The binder covers a helical surface of Tlp, a small acid-soluble spore protein from Bacillaceae, where leucine and isoleucine side chains lie among many charged and polar ones. All structures and binding effects described here come from computation, and only experiments could confirm them.

The target sequence is: MVSKRDDRSDNAEKLSKIIQDTKENIHDSEASLEFTDSDLQKKAIQDKNQRRKHSIQALENEVKDETKQ

The starting design, an 84-residue minibinder, is: SSDEARSRIRSKARKIRSLIRDAESSPGGWTRSAVDGIIDLAAEAITIANAISPTDDPEADDLVDEIIDLLVEALEKAREAERQ

Computed backbone of the complex, before any changes:
């Protein structure tokens, strides 16, 4: 049997850390666009960051469910 | 070393894939324990990746993206299962 309250609190904390790390990766990756000459590489970076933004939204929704919604 | 760290991250990705497959294999398989285990593995993998991030490791970055994609897939599937 799993502790309901402690598990939720731990999950929200872990997910929030993952969200913060992903936001930092987007920031760093966006900064690198300034030094990227290839249009193909720029598009790959932008597409990756769009996926990351979608992932952040999904994770933020789960954090709301874990903490109070 | 970075090679060892990446190998550990890949191993956790394989374990997450296995847990998703197990949860999908039966009705009610998306338990709180299954979700907790997947979140734990993802957090562990990202902690390992952060330890090697100062060395600018593109393969580790790709692995982190894979871990997060798997985590999001699991969370979405678990939420879908609750609606049914």
């Amino acid at each position: 049997m799993v502790s309901k309250r402690d598990d939720r609190s731990d999950n929200a904390e872990k997910l929030s850390k993952i969200i913060q790390d992903t936001k930092e990766n987007i920031h760093d990756s966006e900064a690198s666009l300034e030094f990227t000459d290839s249009d193909l590489q720029k598009k790959a970076i932008q597409d990756k960051n769009q996926r990351r933004k979608h992932s952040i939204q999904a994770l933020e929704n789960e954090v709301k469910d874990e903490t109070k919604q | 070393s970075s090679d060892e760290a990446r190998s550990r991250i890949r191993s956790k990705a394989r374990k997450i894939r296995s847990l998703i497959r197990d949860a999908e294999s039966s009705p009610g398989g998306w338990t709180r324990s299954a979700v907790d285990g997947i979140i734990d593995l993802a957090a562990e993998a990202i902690t390992i990746a952060n330890a090697i991030s100062p060395t600018d490791d593109p393969e580790a970055d790709d692995l982190v993206d894979e871990i997060i994609d798997l985590l999001v897939e699991a969370l979405e599937k678990a939420r879908e299962a609750e609606r049914q």

The binder's second helix runs along the target from Asn11 to Asp21, while its third mainly follows the stretch from Lys48 to Asp65. Each variant is built on and compared with the incumbent, the best design so far.

The first variant puts methionine in place of Leu71, in the binder's third helix, and predicted binding is essentially unchanged. Leucine rests against the target's Leu59, and the longer, flexible methionine also reaches Leu15 and Ile18. The wider hydrophobic contact brings no clear benefit, so the starting design remains the incumbent.

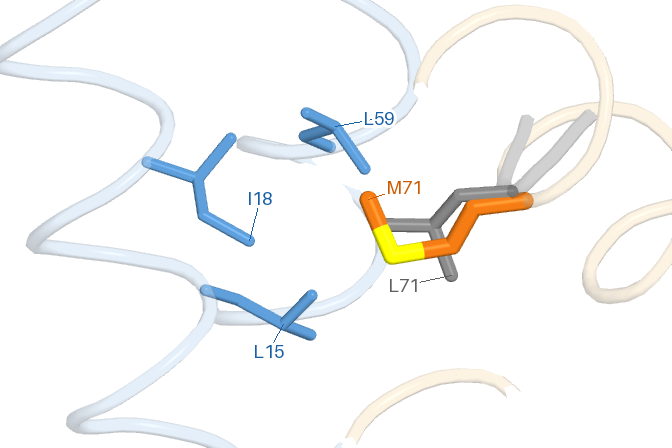
Methionine (new side chain, orange) in place of Leu71 (old side chain, gray), with the target's Leu15, Ile18 and Leu59 in blue. Each close-up shows one of several predicted models, with close polar atoms joined by dashes; the text follows the consensus of the predictions, so the two can differ.

Glutamate in place of Asn50, tyrosine in place of Leu71 and asparagine in place of Val72 together make a far poorer predicted binder. The original residues hydrogen-bond to the target's Asp21 and cover its Ser55, Ala58 and Leu59. The variant cannot be placed reliably on the target, so its contacts are unknown. Repulsion from Asp21 and disrupted hydrophobic packing are both plausible causes.

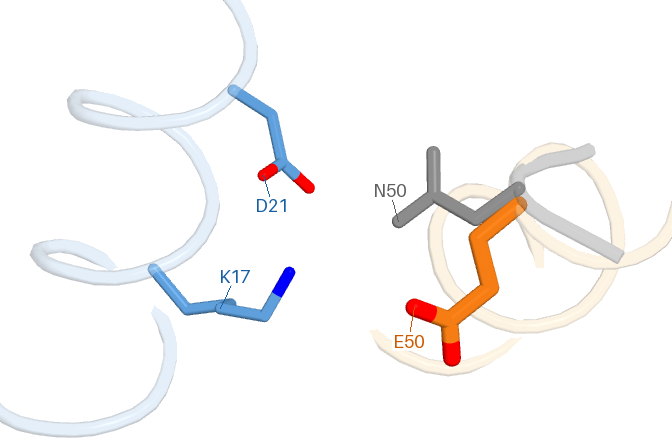
Glutamate in place of Asn50, overlaid on the incumbent's pose beside the target's Lys17 and Asp21.

Aspartate in place of Glu76, in the third helix, is predicted to be tolerated, without gain. Either acid only grazes the target's Ala58, so the shortening probably matters little. Salt bridges appear elsewhere, including between the binder's Arg32 and the target's Glu66, but the incumbent stays.

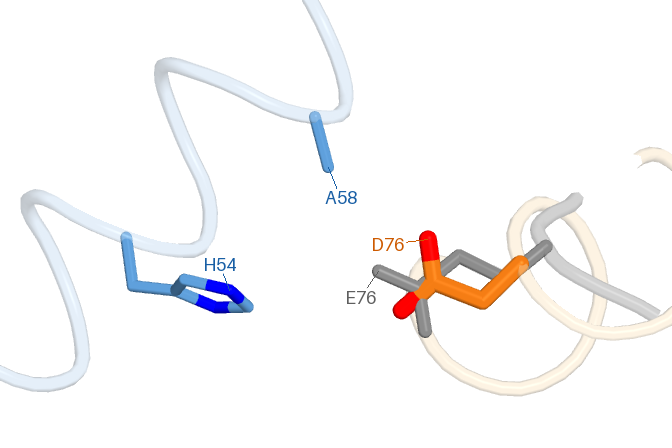
Aspartate in place of Glu76, near the target's His54 and Ala58.

With threonine in place of Ile68, also in the third helix, predicted binding is stronger. Isoleucine presses against the target's Ile18 and Thr22, whereas threonine only brushes these residues, Ser55 and Leu59. A smaller, more polar side chain may let the helices settle more comfortably, although the contacts do not establish this. The binder's Arg32 again pairs with the target's Glu66, which brought no gain in the previous variant. Thr68 is carried forward in the new incumbent.

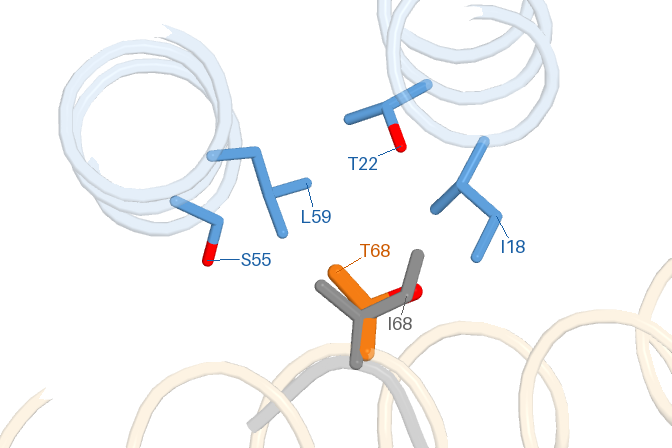
Threonine in place of Ile68, among the target's Ile18, Thr22, Ser55 and Leu59.

Combining valine in place of Ile39, glutamate in place of Asp69 and serine in place of Leu75 is expected to hurt. Ile39, in the second helix, lies against the target's Asn11, Lys14 and Leu15, while valine reaches only Lys14. Glutamate preserves the salt bridge to the target's Arg51, and serine trades packing against the target's Glu62 for a hydrogen bond. Reduced packing is a likely cause, though no single replacement can be blamed.

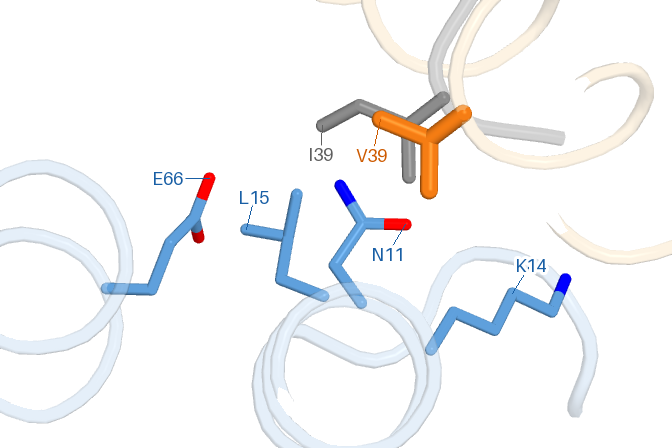
Valine in place of Ile39, with the target's Asn11, Lys14, Leu15 and Glu66.

With tyrosine in place of Arg32, isoleucine in place of Leu71 and glutamine in place of Val72, predicted binding is much weaker. The original residues supply the salt bridge to the target's Glu66 and the packing around its Leu59, and no trustworthy arrangement of the new complex emerges. This variant and the earlier one that could not be placed both make position 72 polar, which is suggestive, but both also alter position 71 and another site.

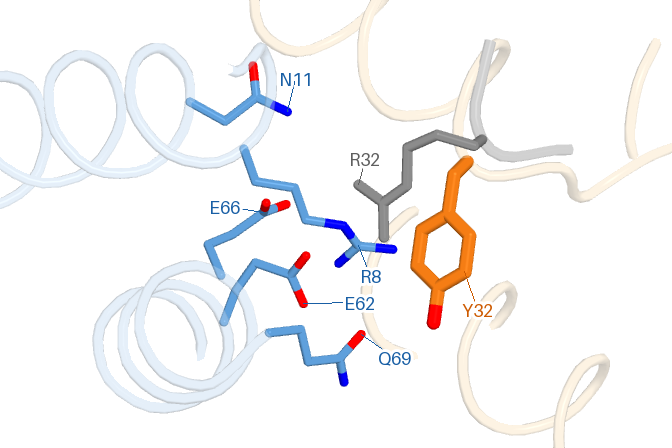
Tyrosine in place of Arg32, superimposed on the incumbent's pose near the target's Arg8, Asn11, Glu62 and Glu66.

Glutamine in place of Ala42, in the second helix, is predicted to be severely damaging. Alanine scarcely reaches the target's Ile18. Glutamine presses against it, while the binder's neighbouring Ala43 loses contact with the target's Lys14. A long polar side chain beside a hydrophobic one may both crowd the interface and leave its amide short of partners.

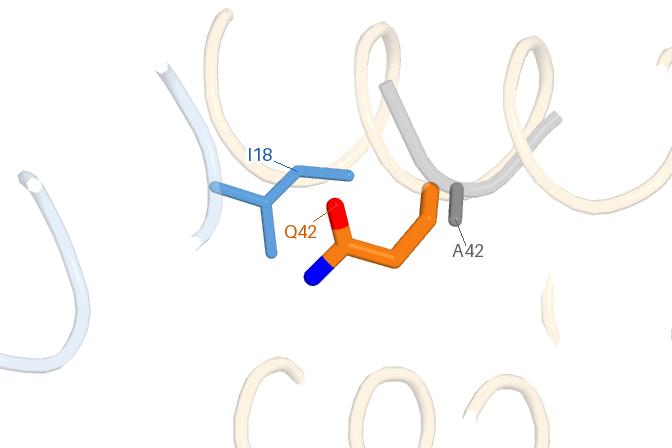
Glutamine in place of Ala42, beside the target's Ile18.

Glutamine in place of Val64, in the third helix, leaves predicted binding about where it was. Both side chains make only glancing contact with the target's Asp21 and Asn25. This polar edge appears to accept either, and the incumbent keeps valine.

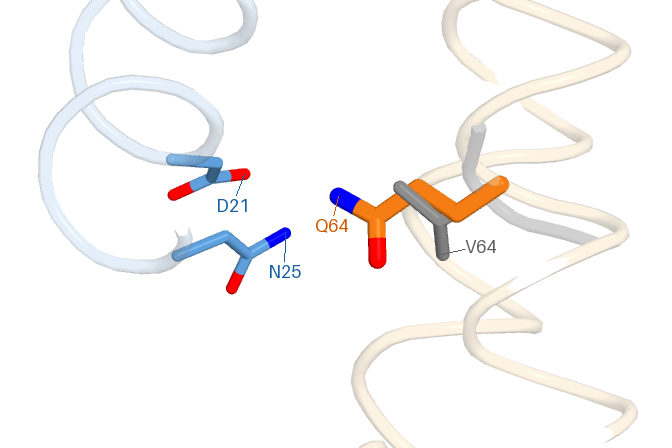
Glutamine in place of Val64, near the target's Asp21 and Asn25.

Serine in place of the binder's Thr55 is expected neither to help nor to hurt. This loop position has no lasting contact with the target in either form, so losing a methyl group probably has little bearing on the interface. The replacement is not kept.

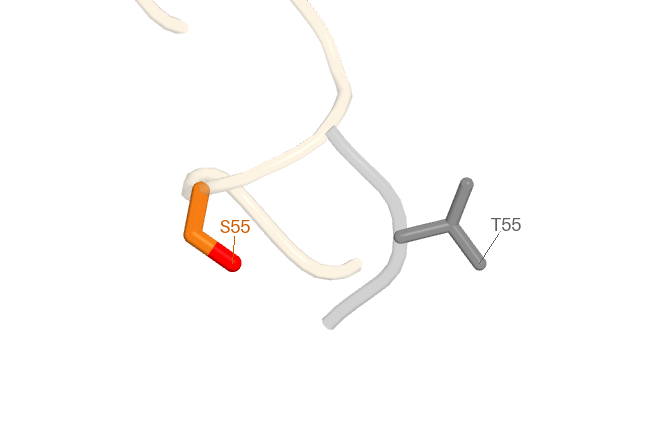
Serine in place of Thr55, with the old binder overlaid on the new pose and no target residue close enough to draw.

Leucine in place of Ile39 gives a much poorer predicted binder. Leucine still meets the target's Asn11 and Leu15 but loses Lys14, as does the binder's Ala43. Since leucine and isoleucine are equal in size and similarly hydrophobic, the result points to shape: isoleucine's branch near the backbone seems to suit this site.

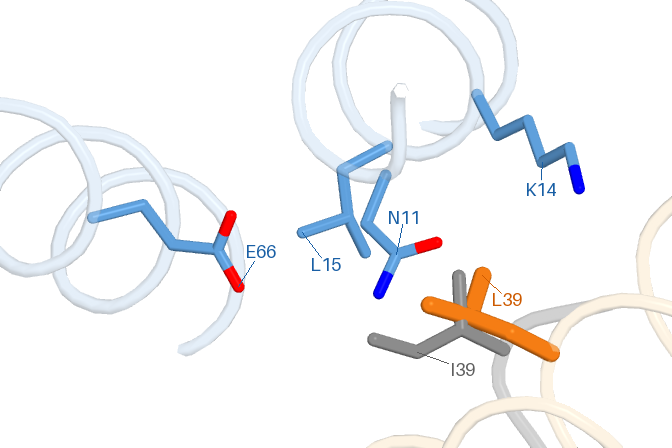
Leucine in place of Ile39, among the target's Asn11, Lys14, Leu15 and Glu66.

Asparagine in place of Arg79, late in the third helix, is predicted to be tolerated. Arginine forms salt bridges with the target's Glu62 and Asp65, whereas asparagine merely skims Glu62. These charge pairs may contribute little, as often happens where water competes for them. With no gain, Arg79 stays.

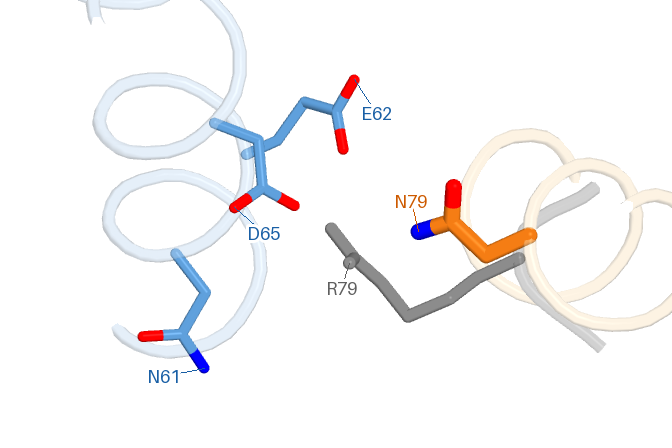
Asparagine in place of Arg79, near the target's Asn61, Glu62 and Asp65.

A variant with serine in place of Asn50, proline in place of Asp69 and arginine in place of Glu76 has far weaker predicted binding. In the incumbent, Asn50 and Glu76 only graze the target. Serine now hydrogen-bonds to the target's Asn25 and arginine pairs with its Glu62, but proline gives up the salt bridge to its Arg51, and packing shifts along both binder helices. Proline lacks the backbone hydrogen a helix needs and is the natural suspect, although its effect is not isolated.

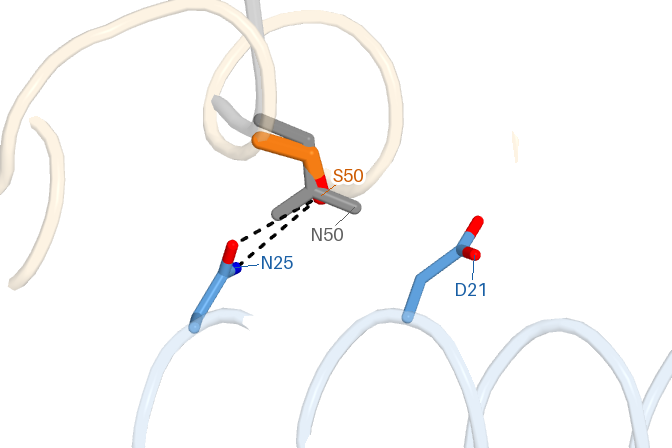
Serine in place of Asn50, with the old binder overlaid on the new pose beside the target's Asp21 and Asn25.

Glutamate in place of Asp36, in the second helix, yields a comparable predicted binder. Aspartate hydrogen-bonds to the target's Asn11 and sits near its Asp7. Glutamate instead lies against the target's Asp6, still beside a like charge. The binder's Arg32 also loses its bridge to the target's Glu66, so neither that bridge nor the hydrogen bond looks essential. The incumbent is unchanged.

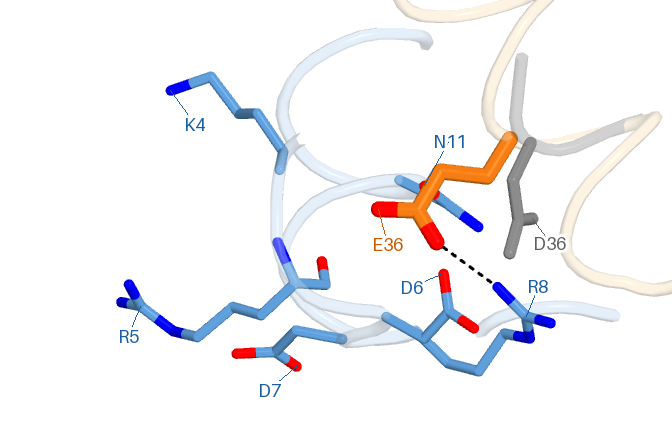
Glutamate in place of Asp36, with the target's Asp6, Asp7, Arg8 and Asn11.

Valine in place of Ala42 is expected to hurt. Like glutamine, it turns a light touch on the target's Ile18 into firm contact, and new hydrogen bonds elsewhere, to the target's Lys17 and Ser55, do not compensate. Because valine is hydrophobic, polarity alone cannot explain both results. Limited room is the simpler inference, with the longer glutamine costing more.

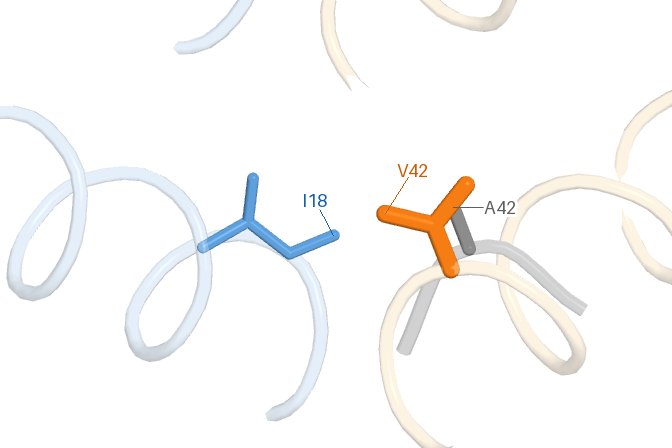
Valine in place of Ala42, beside the target's Ile18.

Tyrosine in place of Ile39 is predicted to be very damaging. It keeps contact with the target's Asn11 and Leu15 and adds hydrogen bonds to Glu62 and Glu66, but no longer lies against Lys14. Valine, leucine and tyrosine each lose part of isoleucine's footprint, suggesting that a close fit here matters more than added polar bonds.

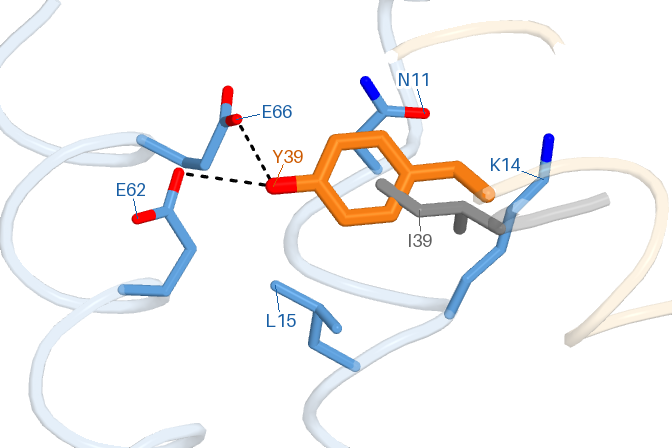
Tyrosine in place of Ile39, with the target's Asn11, Lys14, Leu15, Glu62 and Glu66.

Threonine in place of Ala42, leucine in place of Asn50 and tyrosine in place of Glu76 make a poorer predicted binder. Threonine and leucine tighten faint contacts with the target's Ile18 and Asp21, respectively, while tyrosine finds no consistent partner. The binder's Ala43 again parts from the target's Lys14. The result fits crowding at position 42, though the other replacements may share responsibility.

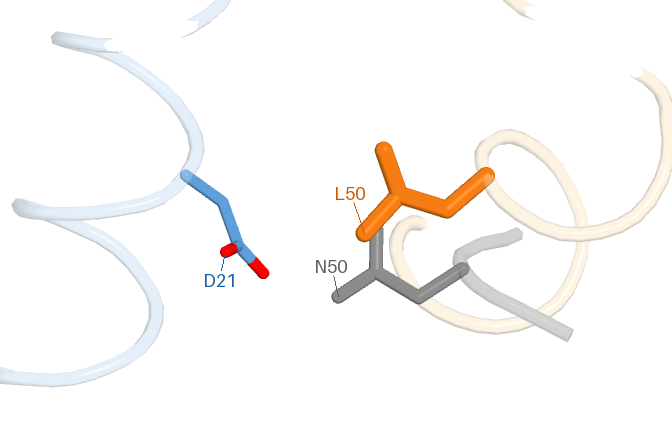
Leucine in place of Asn50, beside the target's Asp21.

With methionine in place of Glu76, predicted binding hardly moves. Glutamate's slight contact with the target's Ala58 disappears, and methionine makes no stable substitute. As the aspartate variant also suggests, this position seems peripheral, and Glu76 is retained.

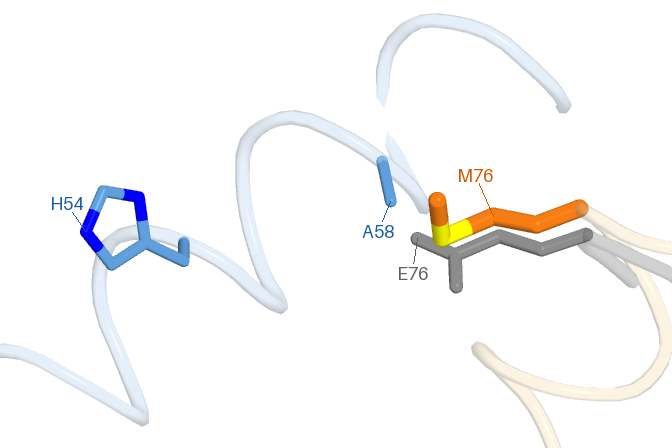
Methionine in place of Glu76, near the target's His54 and Ala58.

Tyrosine in place of Arg32, this time alone, is expected to hurt greatly. Arginine, early in the second helix, pairs with the target's Glu66 despite the like charge of the target's Arg8 nearby. Tyrosine instead leans on the target's Asp7 and hydrogen-bonds to its backbone. The binder's Asp36 switches from the target's Asn11 to Lys14, and the binder's Ala43 loses Lys14. Since the Glu66 bridge was lost harmlessly before, this wider rearrangement is the likelier cause.

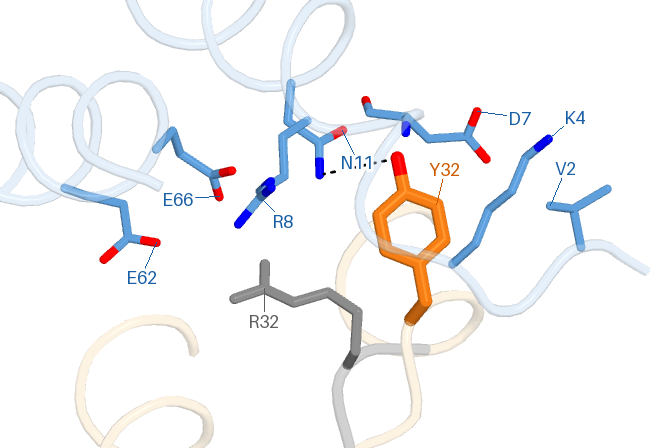
Tyrosine in place of Arg32, with the target's Asp7, Arg8, Asn11 and Glu66.

Phenylalanine in place of Ala43, arginine in place of Asn50 and glutamine in place of Val64 are together predicted to be advantageous. Where alanine meets only the target's Lys14, phenylalanine spreads across Lys14, Lys17 and Ile18, whose hydrocarbon portions suit an aromatic ring. Asn50 hardly reaches the target's Asp21, but arginine lies along it, hydrogen-bonds to its backbone and to Asn25, and forms salt bridges with Asp21 and Glu24, despite the target's Lys17 nearby. Gln64 turns valine's glancing contact into a hydrogen bond to the target's Asn25. Glutamine alone made no difference, so the gain probably involves Phe43, Arg50 or cooperation within the set. All three are carried forward.

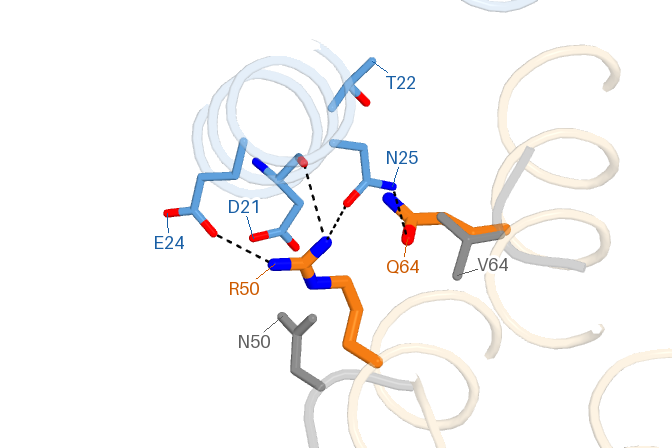
Arginine in place of Asn50 and glutamine in place of Val64, with the target's Asp21, Thr22, Glu24 and Asn25.

This last variant is the best overall. It carries Phe43, Arg50, Gln64 and Thr68, has a confidently modelled interface, and is a far better predicted binder than the starting design.

Its sequence is: SSDEARSRIRSKARKIRSLIRDAESSPGGWTRSAVDGIIDLAFEAITIARAISPTDDPEADDLQDEITDLLVEALEKAREAERQ

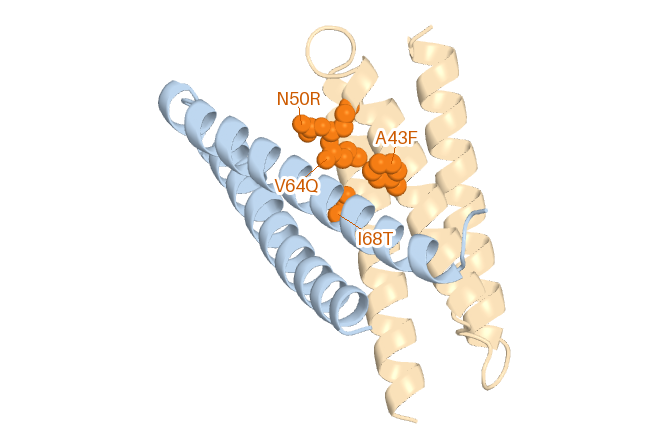
The whole final complex, with the target pale blue, the binder pale orange and side chains that differ from the start as orange spheres.

The predictions favor a binder that fits closely over the target's Leu15, Ile18 and Leu59 and complements the charges around them. On the binder's second helix, that means isoleucine at 39, a small alanine at 42 and arginine rather than tyrosine at 32, with Asp40 pairing with the target's Lys14 and Ile46 covering its Ile18. An aromatic ring at 43, arginine at 50 facing the target's Asp21 and Glu24, and glutamine at 64 on the adjacent helix are favored as a set. Contact between position 43 and the target's Lys14 is worth watching, since its loss accompanies several poorer predicted binders.

On the third helix, the predictions prefer threonine to isoleucine at 68. The best design keeps hydrophobic side chains at 71, 72 and 75, and acids at 62, 65 and 69 opposite the target's Lys48, Arg52 and Arg51. Binder positions 36, 55, 76 and 79 accept the single replacements tried, as 71 does methionine. The predictions argue against reshaping 39 or enlarging 42, even when new contacts appear, and, less certainly because the evidence comes from combined replacements, against a polar residue at 72 or proline within the third helix.